The target is a bacterial CENP-V/GFA domain-containing protein.

Target sequence: MALLTHRGSCHCGAVRFEVDADLEAGTLRCNCSICRKTRAWLALVPADRFRLLAGEEMLADYRFGPGRIRHRFCRSCGVRPFGMSTDGRSVAVQITCLDDLSPEQLAALPIVYVDGANDRFDRPPALTSWL

Starting nanobody, numbered sequentially along the chain: QVQLQESGGGLVQAGGSLKLSCTASGLTFSNYNMGWFRQIARKKREFVASIRTFAGRTNYLDSVKGRFIISRDDAKNTLYLQMNSLKPEDTAVYYCAARLWYRFGTGEEDYDYWGQGTQVTVSS

This is the structural model for those sequences.
């Protein structure tokens, strides 16, 4: 079974969500300026597969550059459990904010490295060992 | 520049087998889900089979399920279609296509690159 419902949260628990995701279809690590700082490990899903369950009032937005992504973080604990495209079509969920995955399950997920620092999402950067 | 080059087409008797290959260049093969489509004369291209870059999950057109086997060899940047128990209705131009792994849609319009096609003709 490929598409499964996962539950996730920020660290303090104020932000809670569900997402329907096929994590075996690939996960993303990126070297772009925000992703290197957040240590992003993302599942990309269509927006209709994502449901915020609690904590909208605790979420703040960060945008930069062309503003294509709303980076949503918890104002209490600082964790960024997900980002949303500004066109409303997709959500990028932080994998390590999913509460239902064991370390063994996390270690088994396929990771695609992308060179977002150079706007190349179709290929890996030269160096991936630090991502 | 990205190229997808199909090979292995030809004329085969009904009930026979044929193996198609598609060699990719100019892309990072492991970042693409791959598919085979076919175009029967005067019709729109139709989906035949796909294989994901991770875990190897496959999908097939119902009429070819059990007869066709899609596979990929990432070390050789090559996609394959083993076609068994061929029928005259399998006669078509077969196209290799590549879709970035993160695209949500699976329709023809979601494939980023296409080969030029190879003719398969199944005689009765």
């Amino acid at each position: 079974m490929a598409l499964l419902t996962h539950r996730g949260s920020c660290h303090c628990g104020a932000v809670r969500f569900e997402v329907d995701a096929d994590l075996e279809a690939g996960t993303l690590r990126c070297n772009c300026s925000i992703c290197r700082k957040t240590r992003a490990w993302l599942a990309l899903v269509p927006a209709d597969r994502f449901r915020l369950l609690a904590g909208e009032e605790m979420l703040a937005d960060y945008r930069f550059g062309p503003g294509r992504i709303r980076h949503r973080f918890c104002r209490s604990c600082g964790v960024r459990p997900f980002g949303m495209s500004t066109d409303g079509r997709s959500v990028a969920v932080q994998i390590t904010c999913l509460d239902d995955l064991s370390p063994e399950q996390l270690a088994a997920l396929p990771i695609v490295y992308v060179d977002g620092a150079n706007d190349r999402f179709d290929r890996p950067p030269a160096l991936t060992s630090w991502l | 520049q990205v190229q997808l080059q199909e090979s292995g087409g030809g004329l085969v008797q009904a009930g026979g087998s044929l193996k198609l290959s598609c060699t990719a260049s100019g892309l990072t093969f492991s970042n693409y889900n791959m598919g085979w489509f076919r175009q029967i004369a005067r019709k729109k291209r139709e989906f035949v089979a796909s294989i994901r870059t991770f875990a190897g999950r496959t999908n097939y057109l119902d009429s070819v399920k059990g007869r066709f086997i899609i596979s990929r060899d990432d070390a050789k940047n090559t996609l394959y279609l083993q076609m068994n128990s061929l029928k005259p209705e399998d006669t078509a131009v077969y196209y290799c296509a590549a879709r970035l792994w993160y695209r949500f849609g699976t329709g023809e319009e979601d494939y980023d690159y296409w080969g030029q096609g190879t003719q398969v003709t199944v005689s009765s």

All structures and effects on binding are computed, not measured.

The first round makes S30E+L100N+D110E in the nanobody. L100, in CDR3, lies against target D122, while S30 and D110 have no steady partner. Predicted affinity falls far below that of the starting design, which remains the baseline. No reliable pose emerges. Losing the leucine's nonpolar surface may matter, but the three mutations cannot be separated.

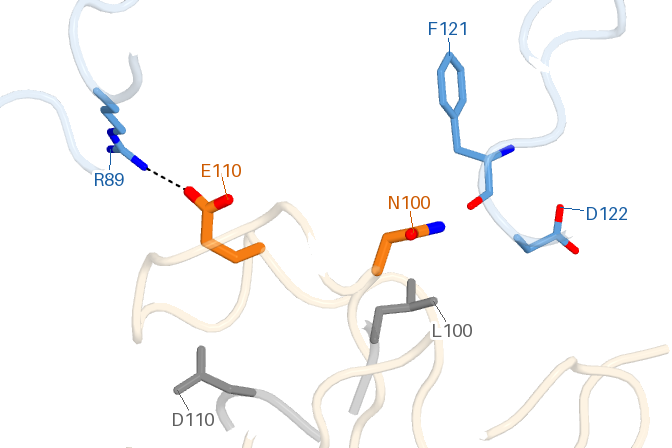
L100N and D110E near target R89, F121 and D122, with old side chains gray, new ones orange and target residues blue. The close-ups each come from a single predicted structure, whose polar contacts are dashed; the text goes by what most predictions agree on, which may be fewer bonds.

Next comes T28W+F54M+W101I. T28 in CDR1 grazes target D122–P124, F54 in CDR2 covers target A25, G26, P110 and V112, and W101 in CDR3 rests on target G26–L28 and V112. When the trio is modeled, the complex is greatly destabilized and has no dependable pose. Removing two aromatics from adjoining patches is a plausible cause, though the bulky new W28 could also interfere.

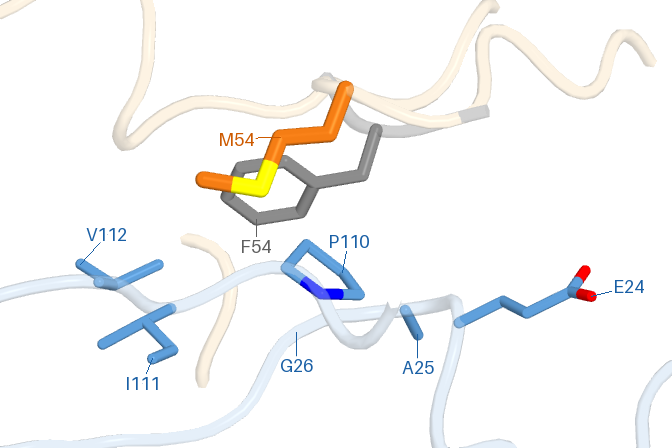
F54M, overlaid on the baseline pose, near target A25, G26, P110 and V112.

In N31Y+A55G+R103N, the outgoing N31 hydrogen-bonds to the backbone of target D122, A55 brushes target E24, and R103 has no regular contact. The variant's predicted affinity comes out ahead, and it becomes the baseline. Y31 spreads over target V112, Y113 and D122–P124 and hydrogen-bonds to the Y113 backbone, although binder F104 loosens its hold. Tyrosine, offering both a broad ring and a hydroxyl, is the likeliest contributor, but it is not tested alone.

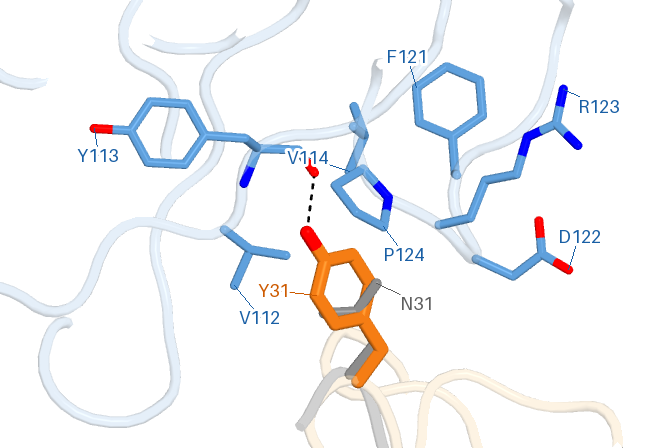
N31Y beside target V112, Y113 and D122–P124.

Y31N+R57I+L100D withdraws that tyrosine, along with R57's salt bridge to target D22 and L100's contact with target D122. With these mutations, affinity will probably decrease sharply. The model finds no convincing pose. Besides the lost contacts, placing an aspartate near target D122 may bring like charges together.

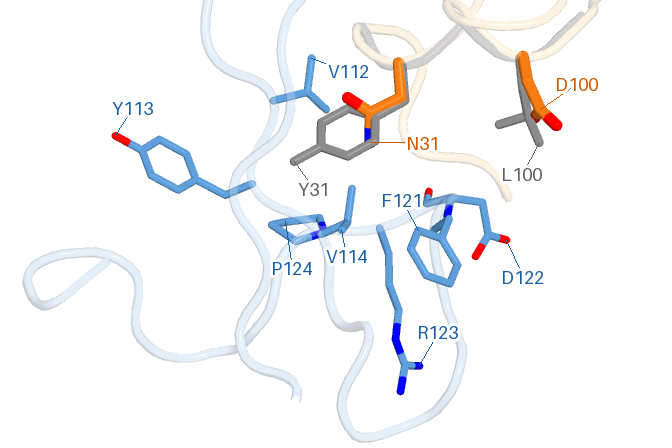
Y31N and L100D, overlaid on the baseline pose, near target V112, Y113 and D122.

Y102F removes the hydroxyl from a CDR3 ring that touches target L44 and F121. It is predicted to be a neutral change for binding and is not kept. F102 has the same partners, and binder F104 regains its packing, so the hydroxyl appears dispensable.

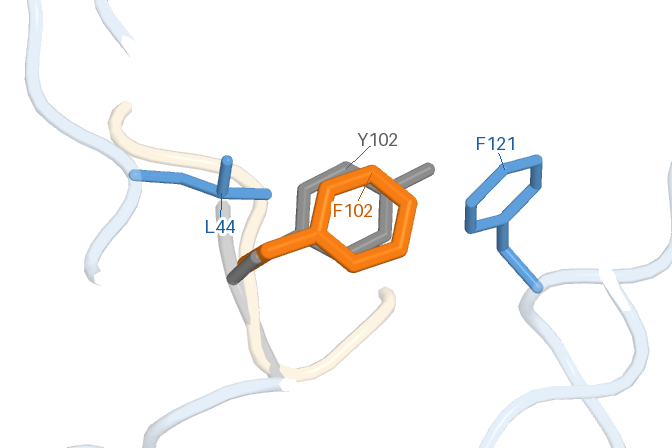
Y102F beside target L44 and F121.

F104D replaces a CDR3 ring that, in this baseline, only skims target A25, L44 and P46. Following the mutation, the complex shows severely impaired predicted binding, with no trustworthy pose. A carboxylate is costly to strip of water, and this nonpolar patch probably offers nothing in return. Even a lightly engaged position can have strict chemical needs.

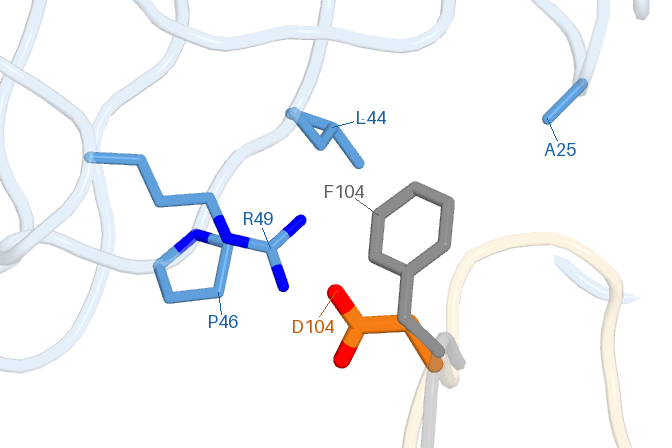
F104D, overlaid on the baseline pose, near target A25, L44, P46 and R49.

T28I alters the threonine at the fringe of target D122–P124. Predicted affinity improves, and the variant takes over as baseline. I28 lies against target R123, plausibly using the hydrocarbon part of the arginine as a nonpolar surface. Binder F104 also settles onto target L44–P46, while Y31 loses its packing on target Y113.

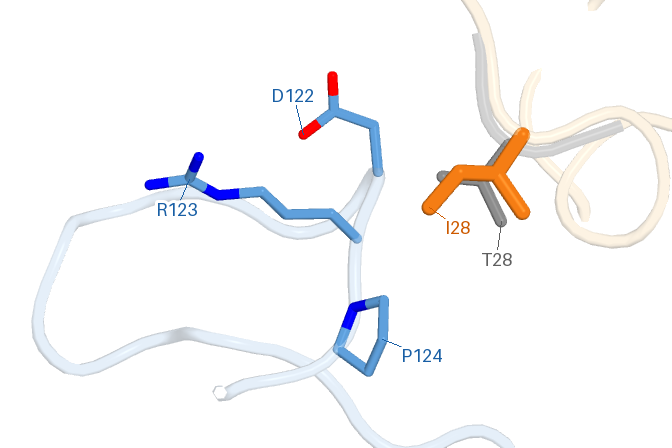
T28I beside target D122, R123 and P124.

R57F changes a CDR2 arginine that now hydrogen-bonds to the backbone of target M1. When it is modeled, the complex is destabilized. F57 merely leans on M1, and contact with a probably mobile chain end may not repay the lost polar interaction.

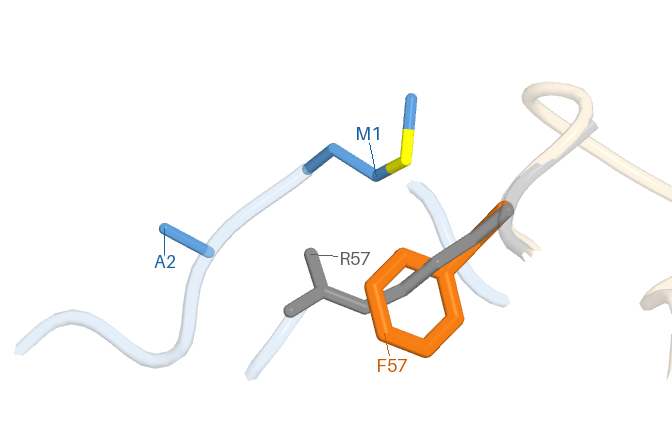
R57F beside target M1 and A2.

I28G+Y102F+F104V involves the binder residues that touch target R123, L44 and F121, and L44–P46, respectively. The variant's computed affinity comes out behind. G28 gives up R123, and binder F54 loses target G26 and P110, despite a new salt bridge from binder D110 to target R89. Since F102 and V104 keep their partners, and Y102F alone is neutral, the missing isoleucine is a reasonable suspect.

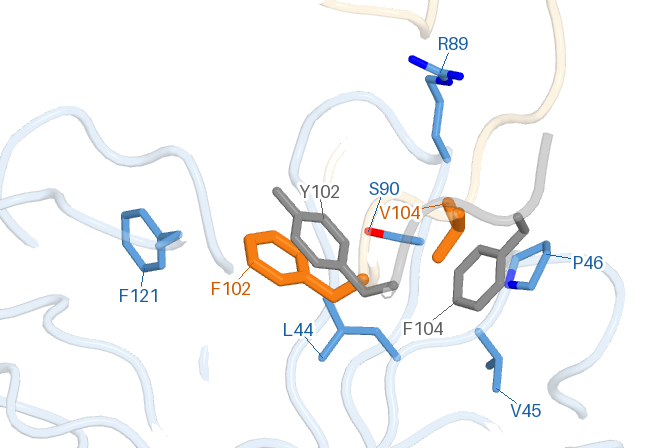
F104V and Y102F near target L44–P46, S90 and F121.

T53S trims a CDR2 residue with no consistent target contact. Affinity will probably stay put, and the baseline stands. S53 is equally unengaged. Binder W101 gains a hydrogen bond to the target F121 backbone while F54 loses target G26, changes that may offset each other.

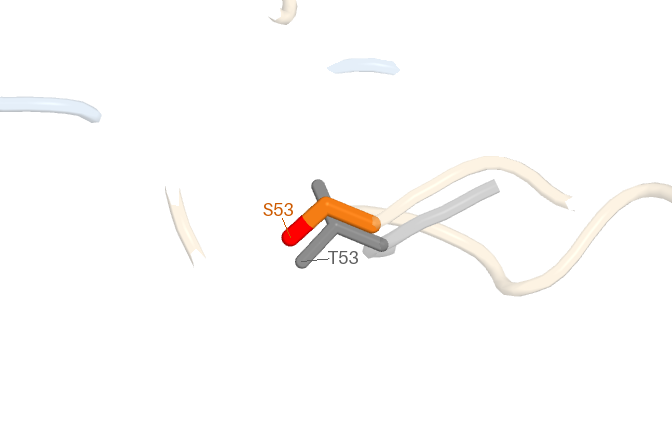
T53S, with no target residue close enough to draw.

T53S+F54I+R57F combines that serine with replacements for F54, on target A25, G26, P110 and V112, and R57, bonded to target M1. Introduced together, they are a predicted improvement for binding and form the new baseline. The pose shifts: I54 meets target G26, T27 and V112, and F57 nestles among target L3, V45, P46 and R49. Binder G55 forms a backbone hydrogen bond with target A25, and Y31 adds packing on target Y113 and V114, though binder R52 loses its salt bridge to target D22. Alone, T53S is neutral and R57F harmful, so the smaller residue at 54 may permit a pose in which F57 finds a better site.

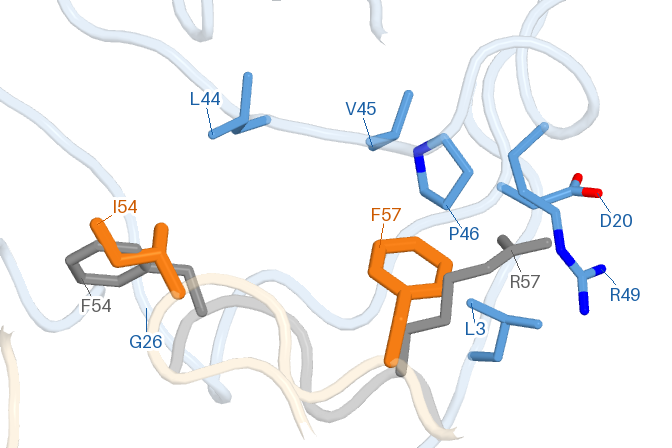
F54I and R57F near target L3, G26, V45, P46 and R49, with the old binder laid onto the new pose.

G105L adds a side chain to a CDR3 glycine that just reaches target R89. Following it, the complex shows heavily impaired binding in the model. L105 gains no real contact, and the pose moves, pulling binder Y31 off target V114 and I54 off target T27. The loop may need glycine's small size or backbone freedom.

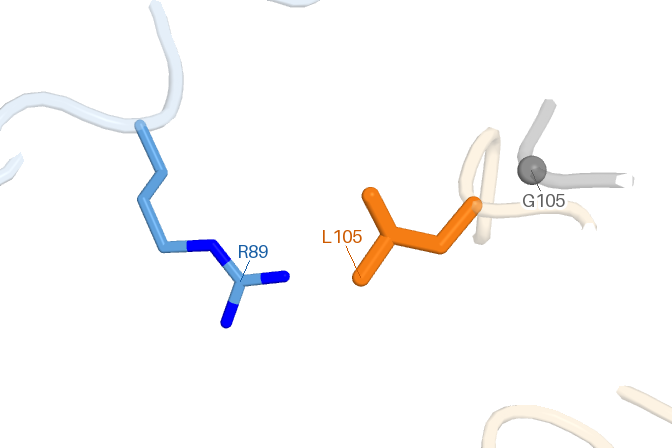
G105L near target R89, with the old binder laid onto the new pose.

I28L+Y31G+I54V changes I28 on target R123, Y31 on target V112–V114 and D122–P124, and I54 on target G26, T27 and V112. Predicted affinity is greatly diminished, and no pose is well supported. Two of the mutations are conservative, so deleting the tyrosine side chain is probably the heaviest blow.

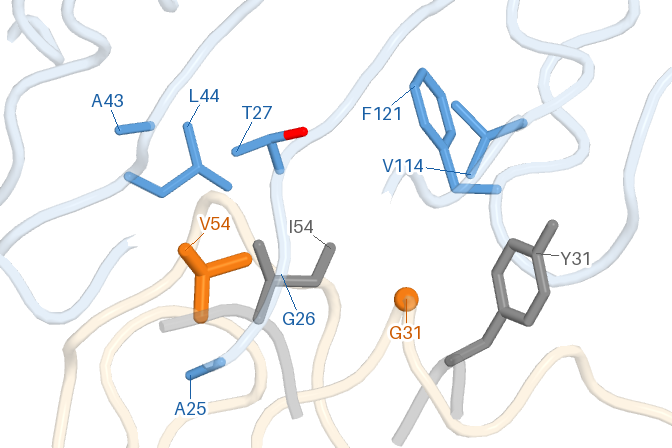
I54V and Y31G, shown with target A25–T27, V114 and F121.

Y31S+I54F+L100Q alters the same contacts at 31 and 54, plus L100's contact with target D122. When modeled, the complex is strongly destabilized and its pose is uncertain. Serine keeps a hydroxyl but lacks tyrosine's reach and surface, and phenylalanine may no longer suit the shifted CDR2.

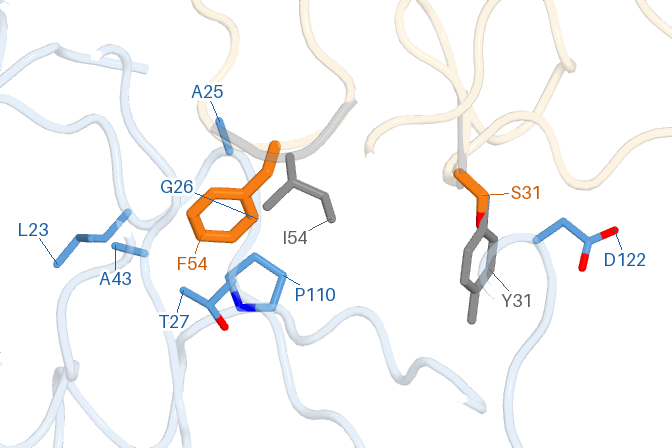
I54F and Y31S, overlaid on the baseline pose, near target A25–T27 and D122.

R99Q removes a positive charge from a CDR3 position with no steady target partner. The variant's predicted affinity comes out ahead, making it the baseline. Q99 has no partner either, and the only added contact is between binder I54 and target L28. The contacts hardly explain the gain, which may be an indirect effect on loop shape or charge.

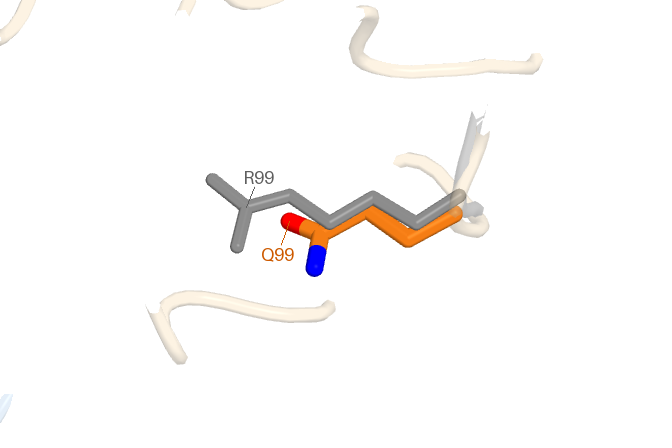
R99Q, with no target residue close enough to draw.

Y31S+G55A+F57R replaces the broadly engaged Y31, the G55 bonded to target A25, and the F57 lodged among target L3, V45, P46 and R49. Affinity will probably decrease steeply. The nanobody adopts a different pose, with S31 on target F121, A55 grazing target V112, and R57 bonded to the target A25 backbone. Losing both aromatic anchors likely leaves too little to hold the earlier arrangement.

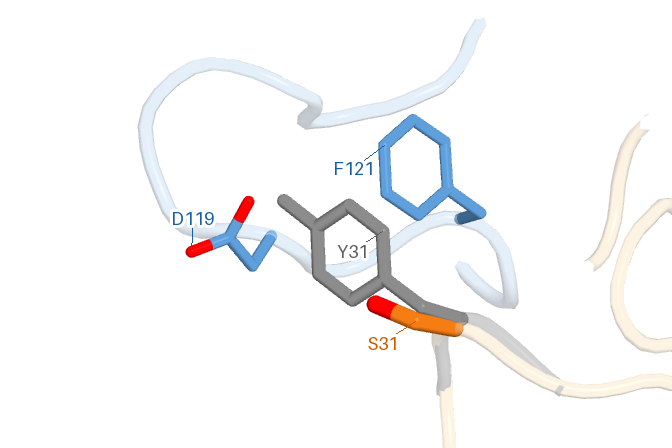
Y31S near target D119 and F121, with the old binder laid onto the new pose.

In R52S+G55F+L100Q, the outgoing R52 brushes target L44, G55 bonds to target A25, and L100 rests on target D122. The set is a major predicted setback for binding. In another altered pose, F55 contacts target L44, I69, M84, S85 and S90–A92, while S52 and Q100 have no steady partners. The ring probably cannot fit at the glycine's site, and its extensive new contacts do not compensate.

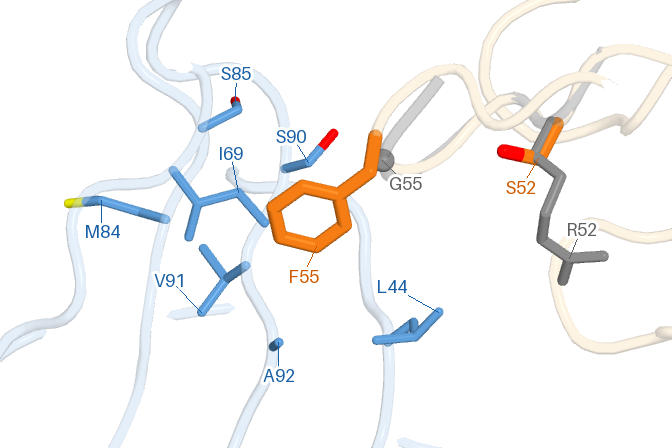
G55F and R52S near target L44, I69, M84 and S90–A92, with the old binder laid onto the new pose.

The best design is the baseline established by R99Q, carrying T28I+N31Y+T53S+F54I+A55G+R57F+R99Q+R103N. Its interface is modeled with confidence, and it is predicted to bind far better than the start.

Final sequence: QVQLQESGGGLVQAGGSLKLSCTASGLIFSYYNMGWFRQIARKKREFVASIRSIGGFTNYLDSVKGRFIISRDDAKNTLYLQMNSLKPEDTAVYYCAAQLWYNFGTGEEDYDYWGQGTQVTVSS

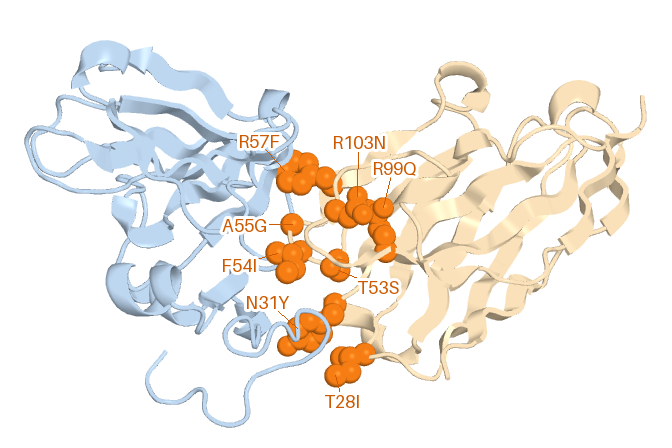
The final complex, with the target pale blue, the binder pale orange and the side chains that differ from the start as orange spheres.

The predictions favor a largely nonpolar interface secured by hydrogen bonds to the target backbone. In CDR1, they favor tyrosine at 31, spanning target V112–V114 and D122–P124, and isoleucine at 28 against target R123. In CDR2, I54 on target G26–L28 and V112, G55 beside target A25, and F57 against target L3, V45, P46 and R49 work as a set. In CDR3, the preferred arrangement has L100 on target D122, W101 across target L28, L44, V114 and F121, either tyrosine or phenylalanine at 102, and F104 on target L44–P46, with glutamine preferred to arginine at 99.

The clearest changes to avoid are aspartate at 104 and leucine at 105, each predicted to be very damaging alone. Small residues at 31, polar residues at 100 and bulk at 55 also look unfavorable, although that evidence comes only from combined mutations.